The starting design is an antibody Fv modelled against a helix-turn-helix domain-containing protein from Bacillales.

Target: MYSFDSKEELAVWISHELVSTAEAMEILECTRQNLHSFVKRGKLTPVKETNRERLFWRSDVLARKEEAAIYNRK

Starting design: VH: EVQLVESGGGLVQPGGSLRLSCAASGFTLKFYDIHWVRQAPGKGLEWVASIYAHKGITSYADSVKGRFTISADTSKNTAYLQMNSLRAEDTAVYYCARSLSPPGYPGLFGVMAYWGQGTLVTVSS VL: DIQMTQSPSSLSASVGDRVTITCRASQSISSFLAWYQQKPGKAPKLLIYSASSLQSGVPSRFSGSRSGTDFTLTISSLQPEDFATYYCQQSLGLPPTFGQGTKVEIK

Here is the predicted structure of the unmutated complex.
Amino acid sequence: MYSFDSKEELAVWISHELVSTAEAMEILECTRQNLHSFVKRGKLTPVKETNRERLFWRSDVLARKEEAAIYNRK
Amino acid sequence: EVQLVESGGGLVQPGGSLRLSCAASGFTLKFYDIHWVRQAPGKGLEWVASIYAHKGITSYADSVKGRFTISADTSKNTAYLQMNSLRAEDTAVYYCARSLSPPGYPGLFGVMAYWGQGTLVTVSS
Amino acid sequence: DIQMTQSPSSLSASVGDRVTITCRASQSISSFLAWYQQKPGKAPKLLIYSASSLQSGVPSRFSGSRSGTDFTLTISSLQPEDFATYYCQQSLGLPPTFGQGTKVEIK
């Protein structure tokens, strides 16, 4: 359970912990097609998804990046 | 391998200034939270400041607001702590630390998983 | 600010003893609590995150638990290398805040 003392504190936390599609692509150093493939194959799960945008947890995107780095070294 | 190396500590007079560096390797600094944590001699740990360079988010302890500035040069993979108007109570070992990033657990970027060796700042007449 | 209160401030124990250190948060922090070990002259080392998750490379004799706003670090069988000061830290909000530390001395 998460608890925040104000709307402003929550907004800062959200800005910190959520990343957009564009931000996720930058972190992963991947194309939009690559990111779409990760989502379709269940390798990365959006927090929220609409027709035109996805939001992800920063922690999930970083974990995906670290997993991909391990695979590429093999 | 994740590594952090602090530098720039030394002896400085009250009212003086000093810039600390935190050189990072083994990860891309701007995508993680970088924290400065200090420890006065014989005392506990005190958080000082944090930066998430990717989104330009900085935060400061009340005790240092207006005097200290945290920044990053992403091209050098290095964070900095500019310390101005130094006081005797700022005397401490200053550590930089990187956040933890386990999958499926948002809000763990306040967890300080990797630490440098520290750099000593002494503020004395 | 969320205050973290550790107890005891220090303790002495023998090799093989079960050691328990407690930390209380001044308000709900869910499970966002970390434990650190610090040996003299060294940087802190992360032991436990999310109240009970063991960091990679940390011996299994270390464990963490939560009951409400009370958190416990347990060392099931104290070893000579466990002589250190231990800190809790809430990782939920800003500012991140630490307990005052617990010094563990080996008899």

Numbering runs sequentially along each chain, without an antibody scheme. Nothing here comes from an assay: all structures and effects on binding are model predictions.

The heavy chain does most of the binding. Its CDR-H1 and CDR-H2 loops lie against target His16, Glu23, Glu26 and Ile27, while CDR-H3 reaches target Trp57 through Glu66. The light chain touches the target's N-terminus.

## Mutant 1: light-chain 30

According to the prediction, swapping light-chain serine 30 to lysine gives worse binding than the running best, here the starting design. Serine packs against target Met1 and hydrogen-bonds to its backbone. The mutant cannot be placed reliably, so a poor fit for the long, charged lysine is only a guess.

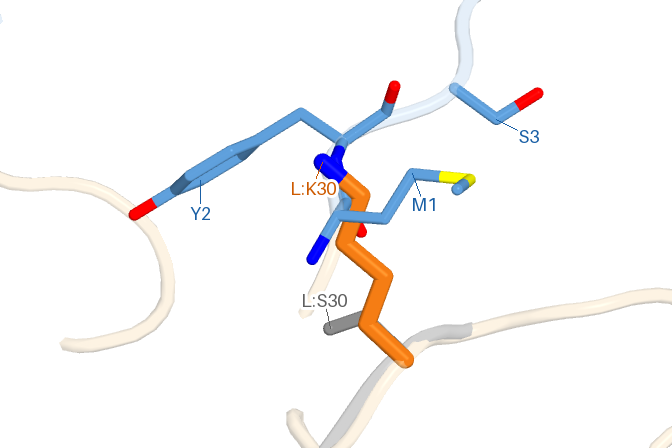
Light-chain serine 30 to lysine, overlaid on the earlier pose by target Met1, Tyr2 and Ser3, with the old side chain gray, the new orange and the target blue. Here and below, any dashes link polar atoms that lie close in one sampled model; the text follows the consensus of the predictions, so the two can differ.

## Mutant 2: heavy-chain 52

Changing heavy-chain tyrosine 52 to histidine is predicted to make a poorer binder than the running best. Tyrosine lies against target His16 and Arg58. A smaller ring may cover them less well, though the mutant's position is uncertain.

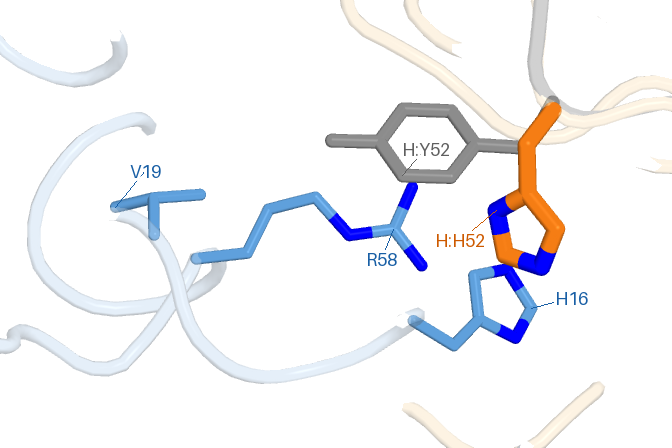
Heavy-chain tyrosine 52 to histidine, overlaid on the earlier pose by target His16, Val19 and Arg58.

## Mutant 3: heavy-chain 103 and 109, light-chain 30

Computationally, combining heavy-chain proline 103 to serine, heavy-chain phenylalanine 109 to tyrosine and light-chain serine 30 to glycine compares unfavorably with the running best. The original residues touch, respectively, target Ala63, the target patch of Glu17, Arg58, Ser59 and Leu62, and target Met1. No dependable pose emerges, and no single swap can be blamed.

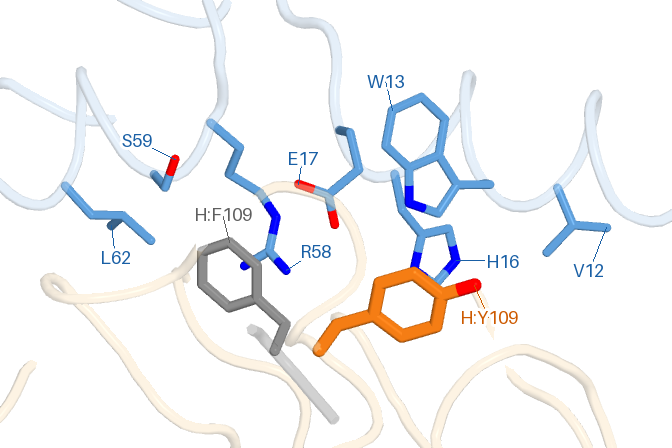
Heavy-chain phenylalanine 109 to tyrosine, with target His16, Glu17, Arg58, Leu62 and neighbors.

## Mutant 4: heavy-chain 52

Swapping heavy-chain tyrosine 52 to phenylalanine decreases predicted affinity. Only the hydroxyl is removed from the ring beside target His16 and Arg58, yet the model cannot settle on a pose. An aromatic ring alone appears insufficient.

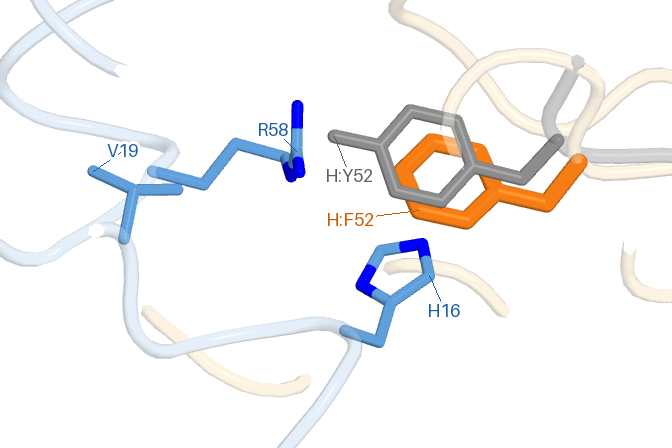
Heavy-chain tyrosine 52 to phenylalanine, with target His16, Val19 and Arg58.

## Mutant 5: heavy-chain 55

With heavy-chain lysine 55 changed to asparagine, the antibody is expected to bind less tightly than the running best. Lysine hydrogen-bonds to the backbone of target Ser15 and Leu18 and forms a salt bridge with target Glu23. Asparagine may be too short to span them, but its placement is unresolved.

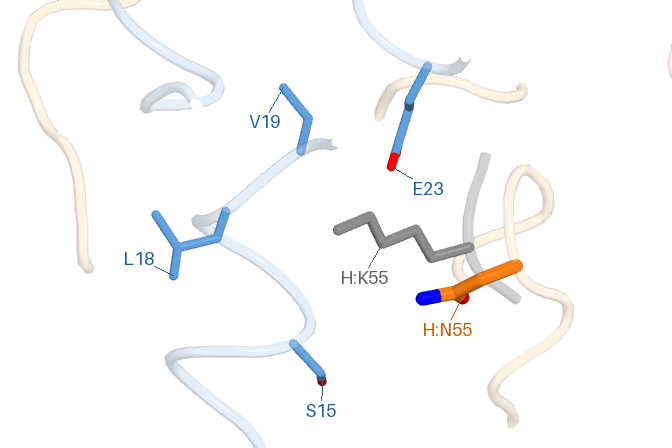
Heavy-chain lysine 55 to asparagine, with target Ser15, Leu18, Val19 and Glu23.

## Mutant 6: heavy-chain 31, 52 and 106

Three heavy-chain swaps, phenylalanine 31 to valine, tyrosine 52 to methionine and proline 106 to leucine, are together predicted to bind worse than the running best. They remove rings that rest on target Glu26 and Ile27, His16 and Arg58, and Trp13 and Trp57, respectively. The mutant has no trustworthy pose, and the effects cannot be separated.

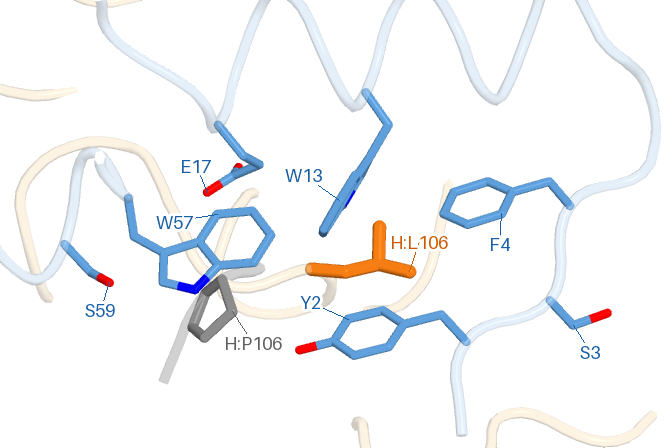
Heavy-chain proline 106 to leucine, overlaid on the earlier pose by target Tyr2, Trp13, Trp57 and neighbors.

## Mutant 7: heavy-chain 102

Changing heavy-chain proline 102 to valine is predicted to make a far better binder than the running best. Either residue only grazes target Ser59, so direct contact does not explain the gain. Removing proline's backbone constraint may let CDR-H3 settle differently.

Elsewhere, heavy-chain His54 and Pro106 gain packing on target Glu26 and Glu17, and light-chain Gln27 hydrogen-bonds to target Asp5. Heavy-chain Ser101 and light-chain Ser30 lose some packing. This mutant becomes the running best.

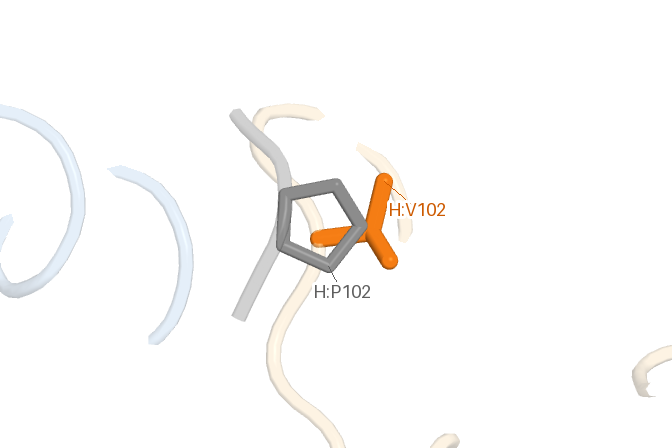
Heavy-chain proline 102 to valine, with no target residue close enough to draw.

## Mutant 8: light-chain 28

Computationally, light-chain serine 28 to valine binds comparably to the running best. Serine has no lasting target contact and valine merely brushes target Ser3, probably too little to matter. The swap is not kept.

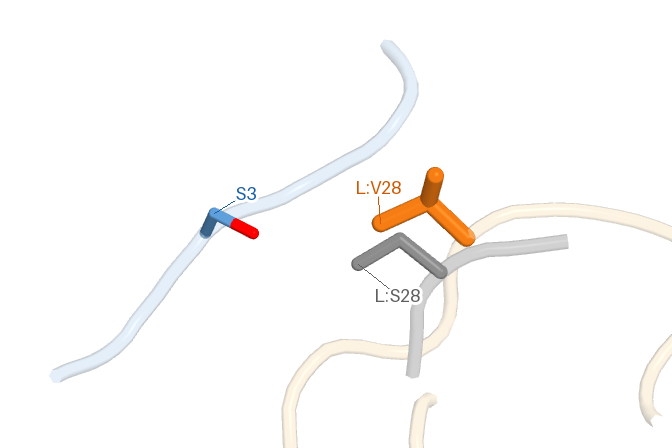
Light-chain serine 28 to valine, with target Ser3.

## Mutant 9: heavy-chain 54

Swapping heavy-chain histidine 54 to phenylalanine increases predicted affinity. Both rings pack against target Glu23, Glu26 and Ile27, but phenylalanine gives up the hydrogen bond to Glu26. A nonpolar ring may better suit the isoleucine and the glutamates' carbon stems. Heavy-chain Lys55 also gains packing on target Glu23, while light-chain Leu92 leaves target Phe4. The swap joins the running best.

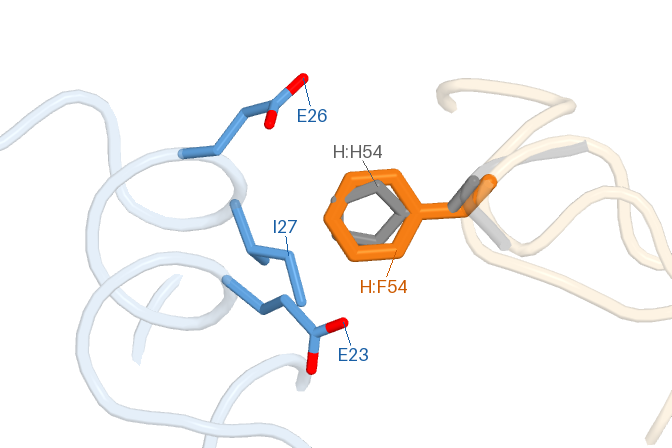
Heavy-chain histidine 54 to phenylalanine, with target Glu23, Glu26 and Ile27.

## Mutant 10: heavy-chain 101 and 105, light-chain 95

With heavy-chain serine 101 to valine, heavy-chain tyrosine 105 to glutamine and light-chain proline 95 to serine, the antibody is expected to bind more tightly than the running best.

Heavy-chain Ser101 only skims the target, whereas Val101 packs against target Ser59, Leu62 and Ala63, a plausible home for a small hydrophobic group. Heavy-chain 105 stays marginal, and light-chain 95 makes no lasting contact either way. Heavy-chain Phe31, Asp33 and Phe109 gain packing, while Pro106 loses some and Val102 loses a backbone hydrogen bond. No swap can take the credit alone, and all three carry forward.

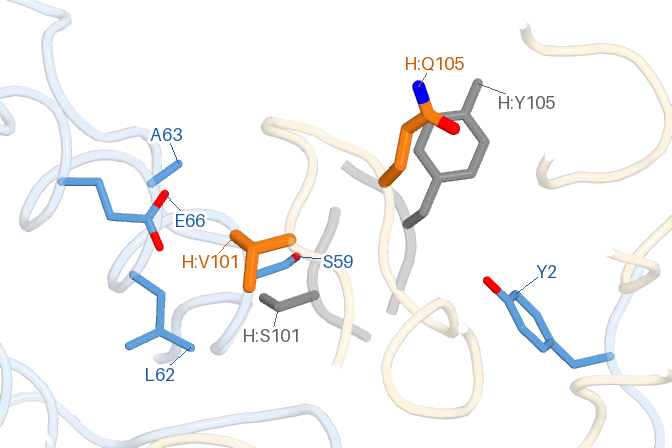
Heavy-chain serine 101 to valine and tyrosine 105 to glutamine, with target Tyr2, Ser59, Leu62, Ala63 and Glu66.

## Mutant 11: heavy-chain 55

According to the prediction, heavy-chain lysine 55 to histidine binds much like the running best. Histidine loses the salt bridge and the bond to target Leu18, but hydrogen-bonds to target Ser15 and Glu23. Given asparagine's earlier result, bridging these two may matter more than charge. Lysine stays.

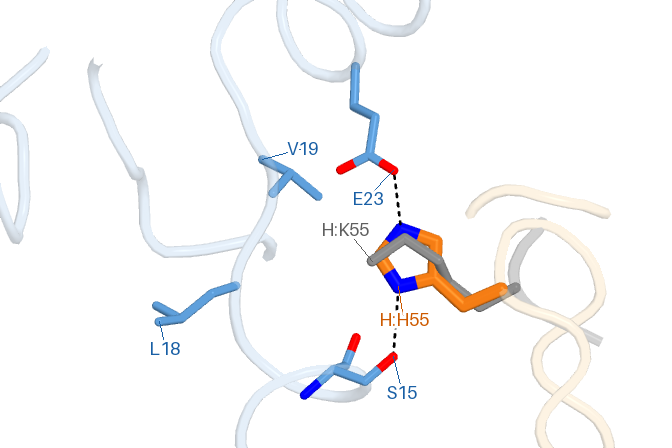
Heavy-chain lysine 55 to histidine, with target Ser15, Leu18, Val19 and Glu23.

## Mutant 12: heavy-chain 111

Changing heavy-chain valine 111 to threonine is predicted to leave binding about level with the running best. The two are similar in shape, and neither holds a target contact. Valine stays.

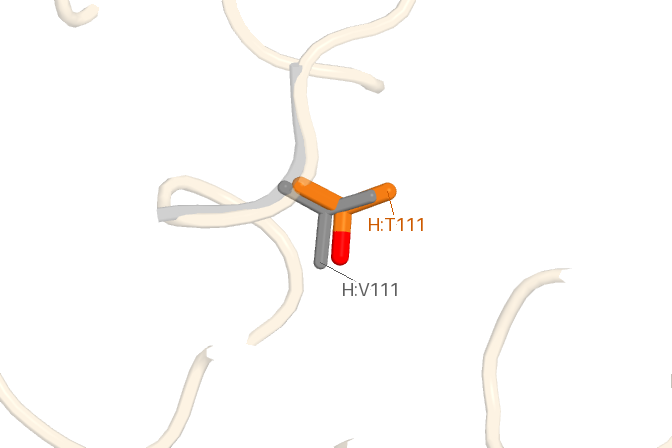
Heavy-chain valine 111 to threonine, with no target residue near enough to show.

## Mutant 13: heavy-chain 107

Computationally, heavy-chain glycine 107 to alanine compares unfavorably with the running best. Alanine gains packing on target Tyr2 and Trp13 but loses glycine's backbone hydrogen bond to target Glu17. Heavy-chain Phe109 shifts from target Arg58, Ser59 and Leu62 toward Trp13, suggesting that even a methyl group displaces the loop.

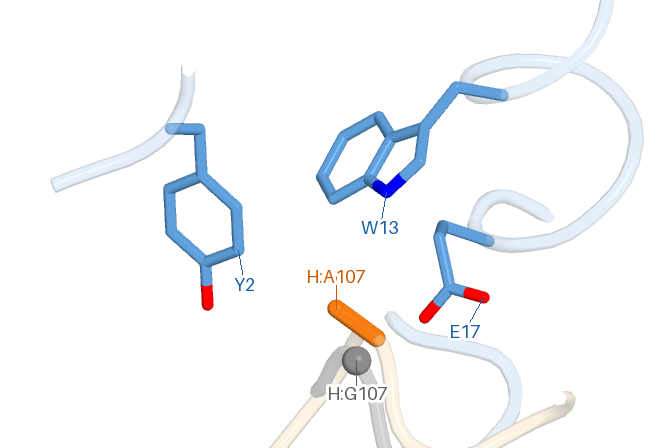
Heavy-chain glycine 107 to alanine, with target Tyr2, Trp13 and Glu17.

## Mutant 14: heavy-chain 32

Swapping heavy-chain tyrosine 32 to histidine lowers predicted affinity. Histidine still packs on target Leu62 but loses the hydrogen bond to target Glu66, perhaps for lack of reach. Heavy-chain Val101 also loses contact with target Ala63.

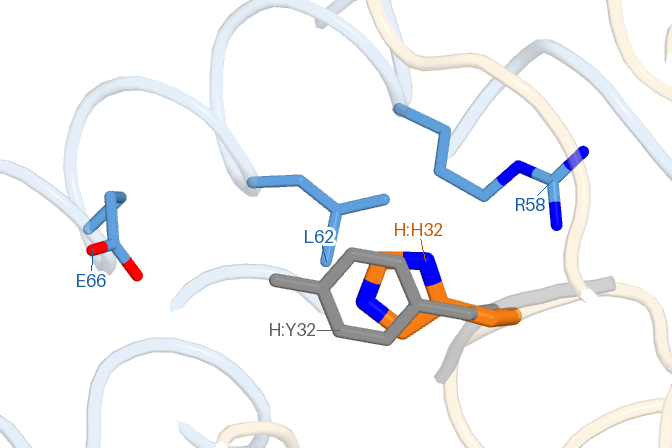
Heavy-chain tyrosine 32 to histidine, with target Arg58, Leu62 and Glu66.

## Mutant 15: heavy-chain 32

With heavy-chain tyrosine 32 changed to phenylalanine, the antibody is expected to bind less tightly than the running best. Again the packing on target Leu62 survives and the bond to target Glu66 disappears. Both replacements point to the value of tyrosine's hydroxyl.

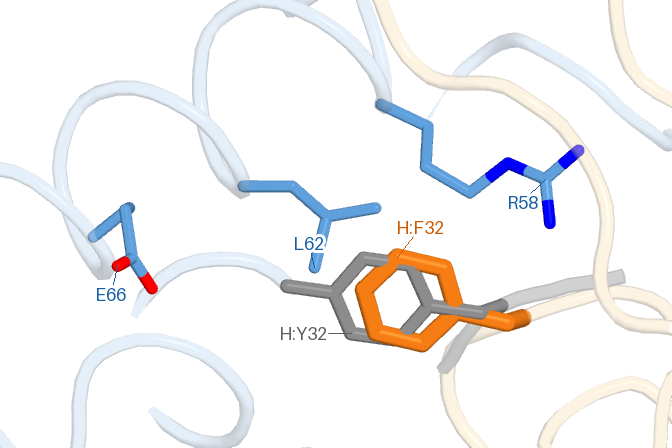
Heavy-chain tyrosine 32 to phenylalanine, with target Arg58, Leu62 and Glu66.

## Mutant 16: heavy-chain 52

Heavy-chain tyrosine 52 to phenylalanine, now on the current running best, is predicted to bind worse. The ring still meets target His16 and Arg58, so its own contacts do not explain the loss. Heavy-chain Asp33, Ile57 and Phe109 lose packing on target His16, Ser15 and Arg58, respectively, so the hydroxyl may help organize its surroundings.

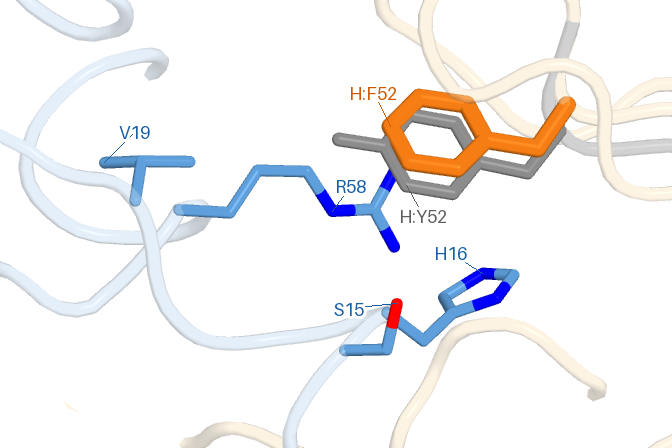
Heavy-chain tyrosine 52 to phenylalanine, with target Ser15, His16, Val19 and Arg58.

## Mutant 17: heavy-chain 52 and 98, light-chain 32

Combining heavy-chain tyrosine 52 to phenylalanine, heavy-chain arginine 98 to glycine and light-chain phenylalanine 32 to tryptophan is predicted to make a poorer binder than the running best. Glycine forfeits arginine's salt bridge with target Glu66. Tryptophan keeps the packing on target Tyr2 and adds a hydrogen bond to the backbone of target Met1. Heavy-chain Phe52 keeps its contacts but is unfavorable alone, so the other swaps' effects remain unclear.

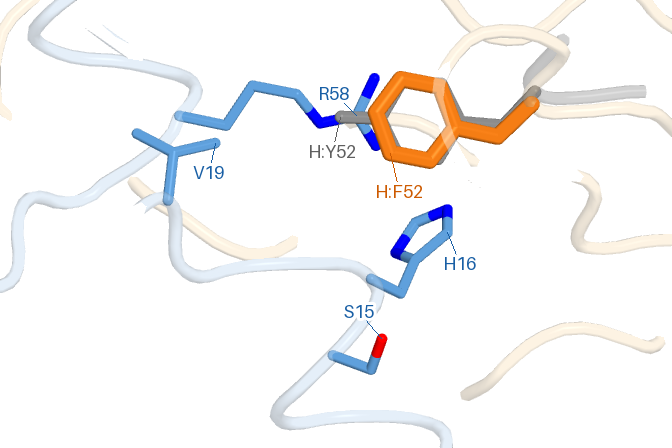
Heavy-chain tyrosine 52 to phenylalanine in the triple mutant, with target Ser15, His16, Val19 and Arg58.

## The final design

Mutant 10 is the overall best, predicted to bind far better than the start, with a confidently modelled interface. It carries heavy-chain Phe54, Val101, Val102 and Gln105, and light-chain Ser95.

Final design: VH: EVQLVESGGGLVQPGGSLRLSCAASGFTLKFYDIHWVRQAPGKGLEWVASIYAFKGITSYADSVKGRFTISADTSKNTAYLQMNSLRAEDTAVYYCARSLVVPGQPGLFGVMAYWGQGTLVTVSS VL: DIQMTQSPSSLSASVGDRVTITCRASQSISSFLAWYQQKPGKAPKLLIYSASSLQSGVPSRFSGSRSGTDFTLTISSLQPEDFATYYCQQSLGLSPTFGQGTKVEIK

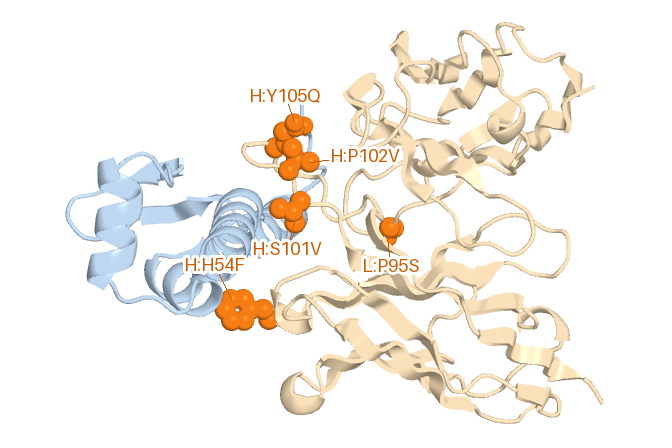
The final complex, target pale blue and binder pale orange, with side chains that differ from the start as orange spheres.

## What this target wants

The predictions favor aromatic heavy-chain side chains at several sites: Tyr32 on target Leu62 and Glu66, Tyr52 on target His16 and Arg58, and Phe54 on target Glu23, Glu26 and Ile27. Heavy-chain 55 suits a donor that reaches both target Ser15 and Glu23. In CDR-H3, they favor valine over proline at 102 and glycine over alanine at 107.

Heavy-chain Val101 and Phe109 cover the target's Ser59 and Leu62 patch, while heavy-chain Lys30, Asp33 and Arg98 pair with target Glu26, Arg58 and Glu66, although none of these is tested alone.

The predictions argue against removing the hydroxyl from heavy-chain Tyr32 or Tyr52, placing asparagine at heavy-chain 55 or lysine at light-chain 30, and trading the backbone hydrogen bond at heavy-chain 107 for extra packing.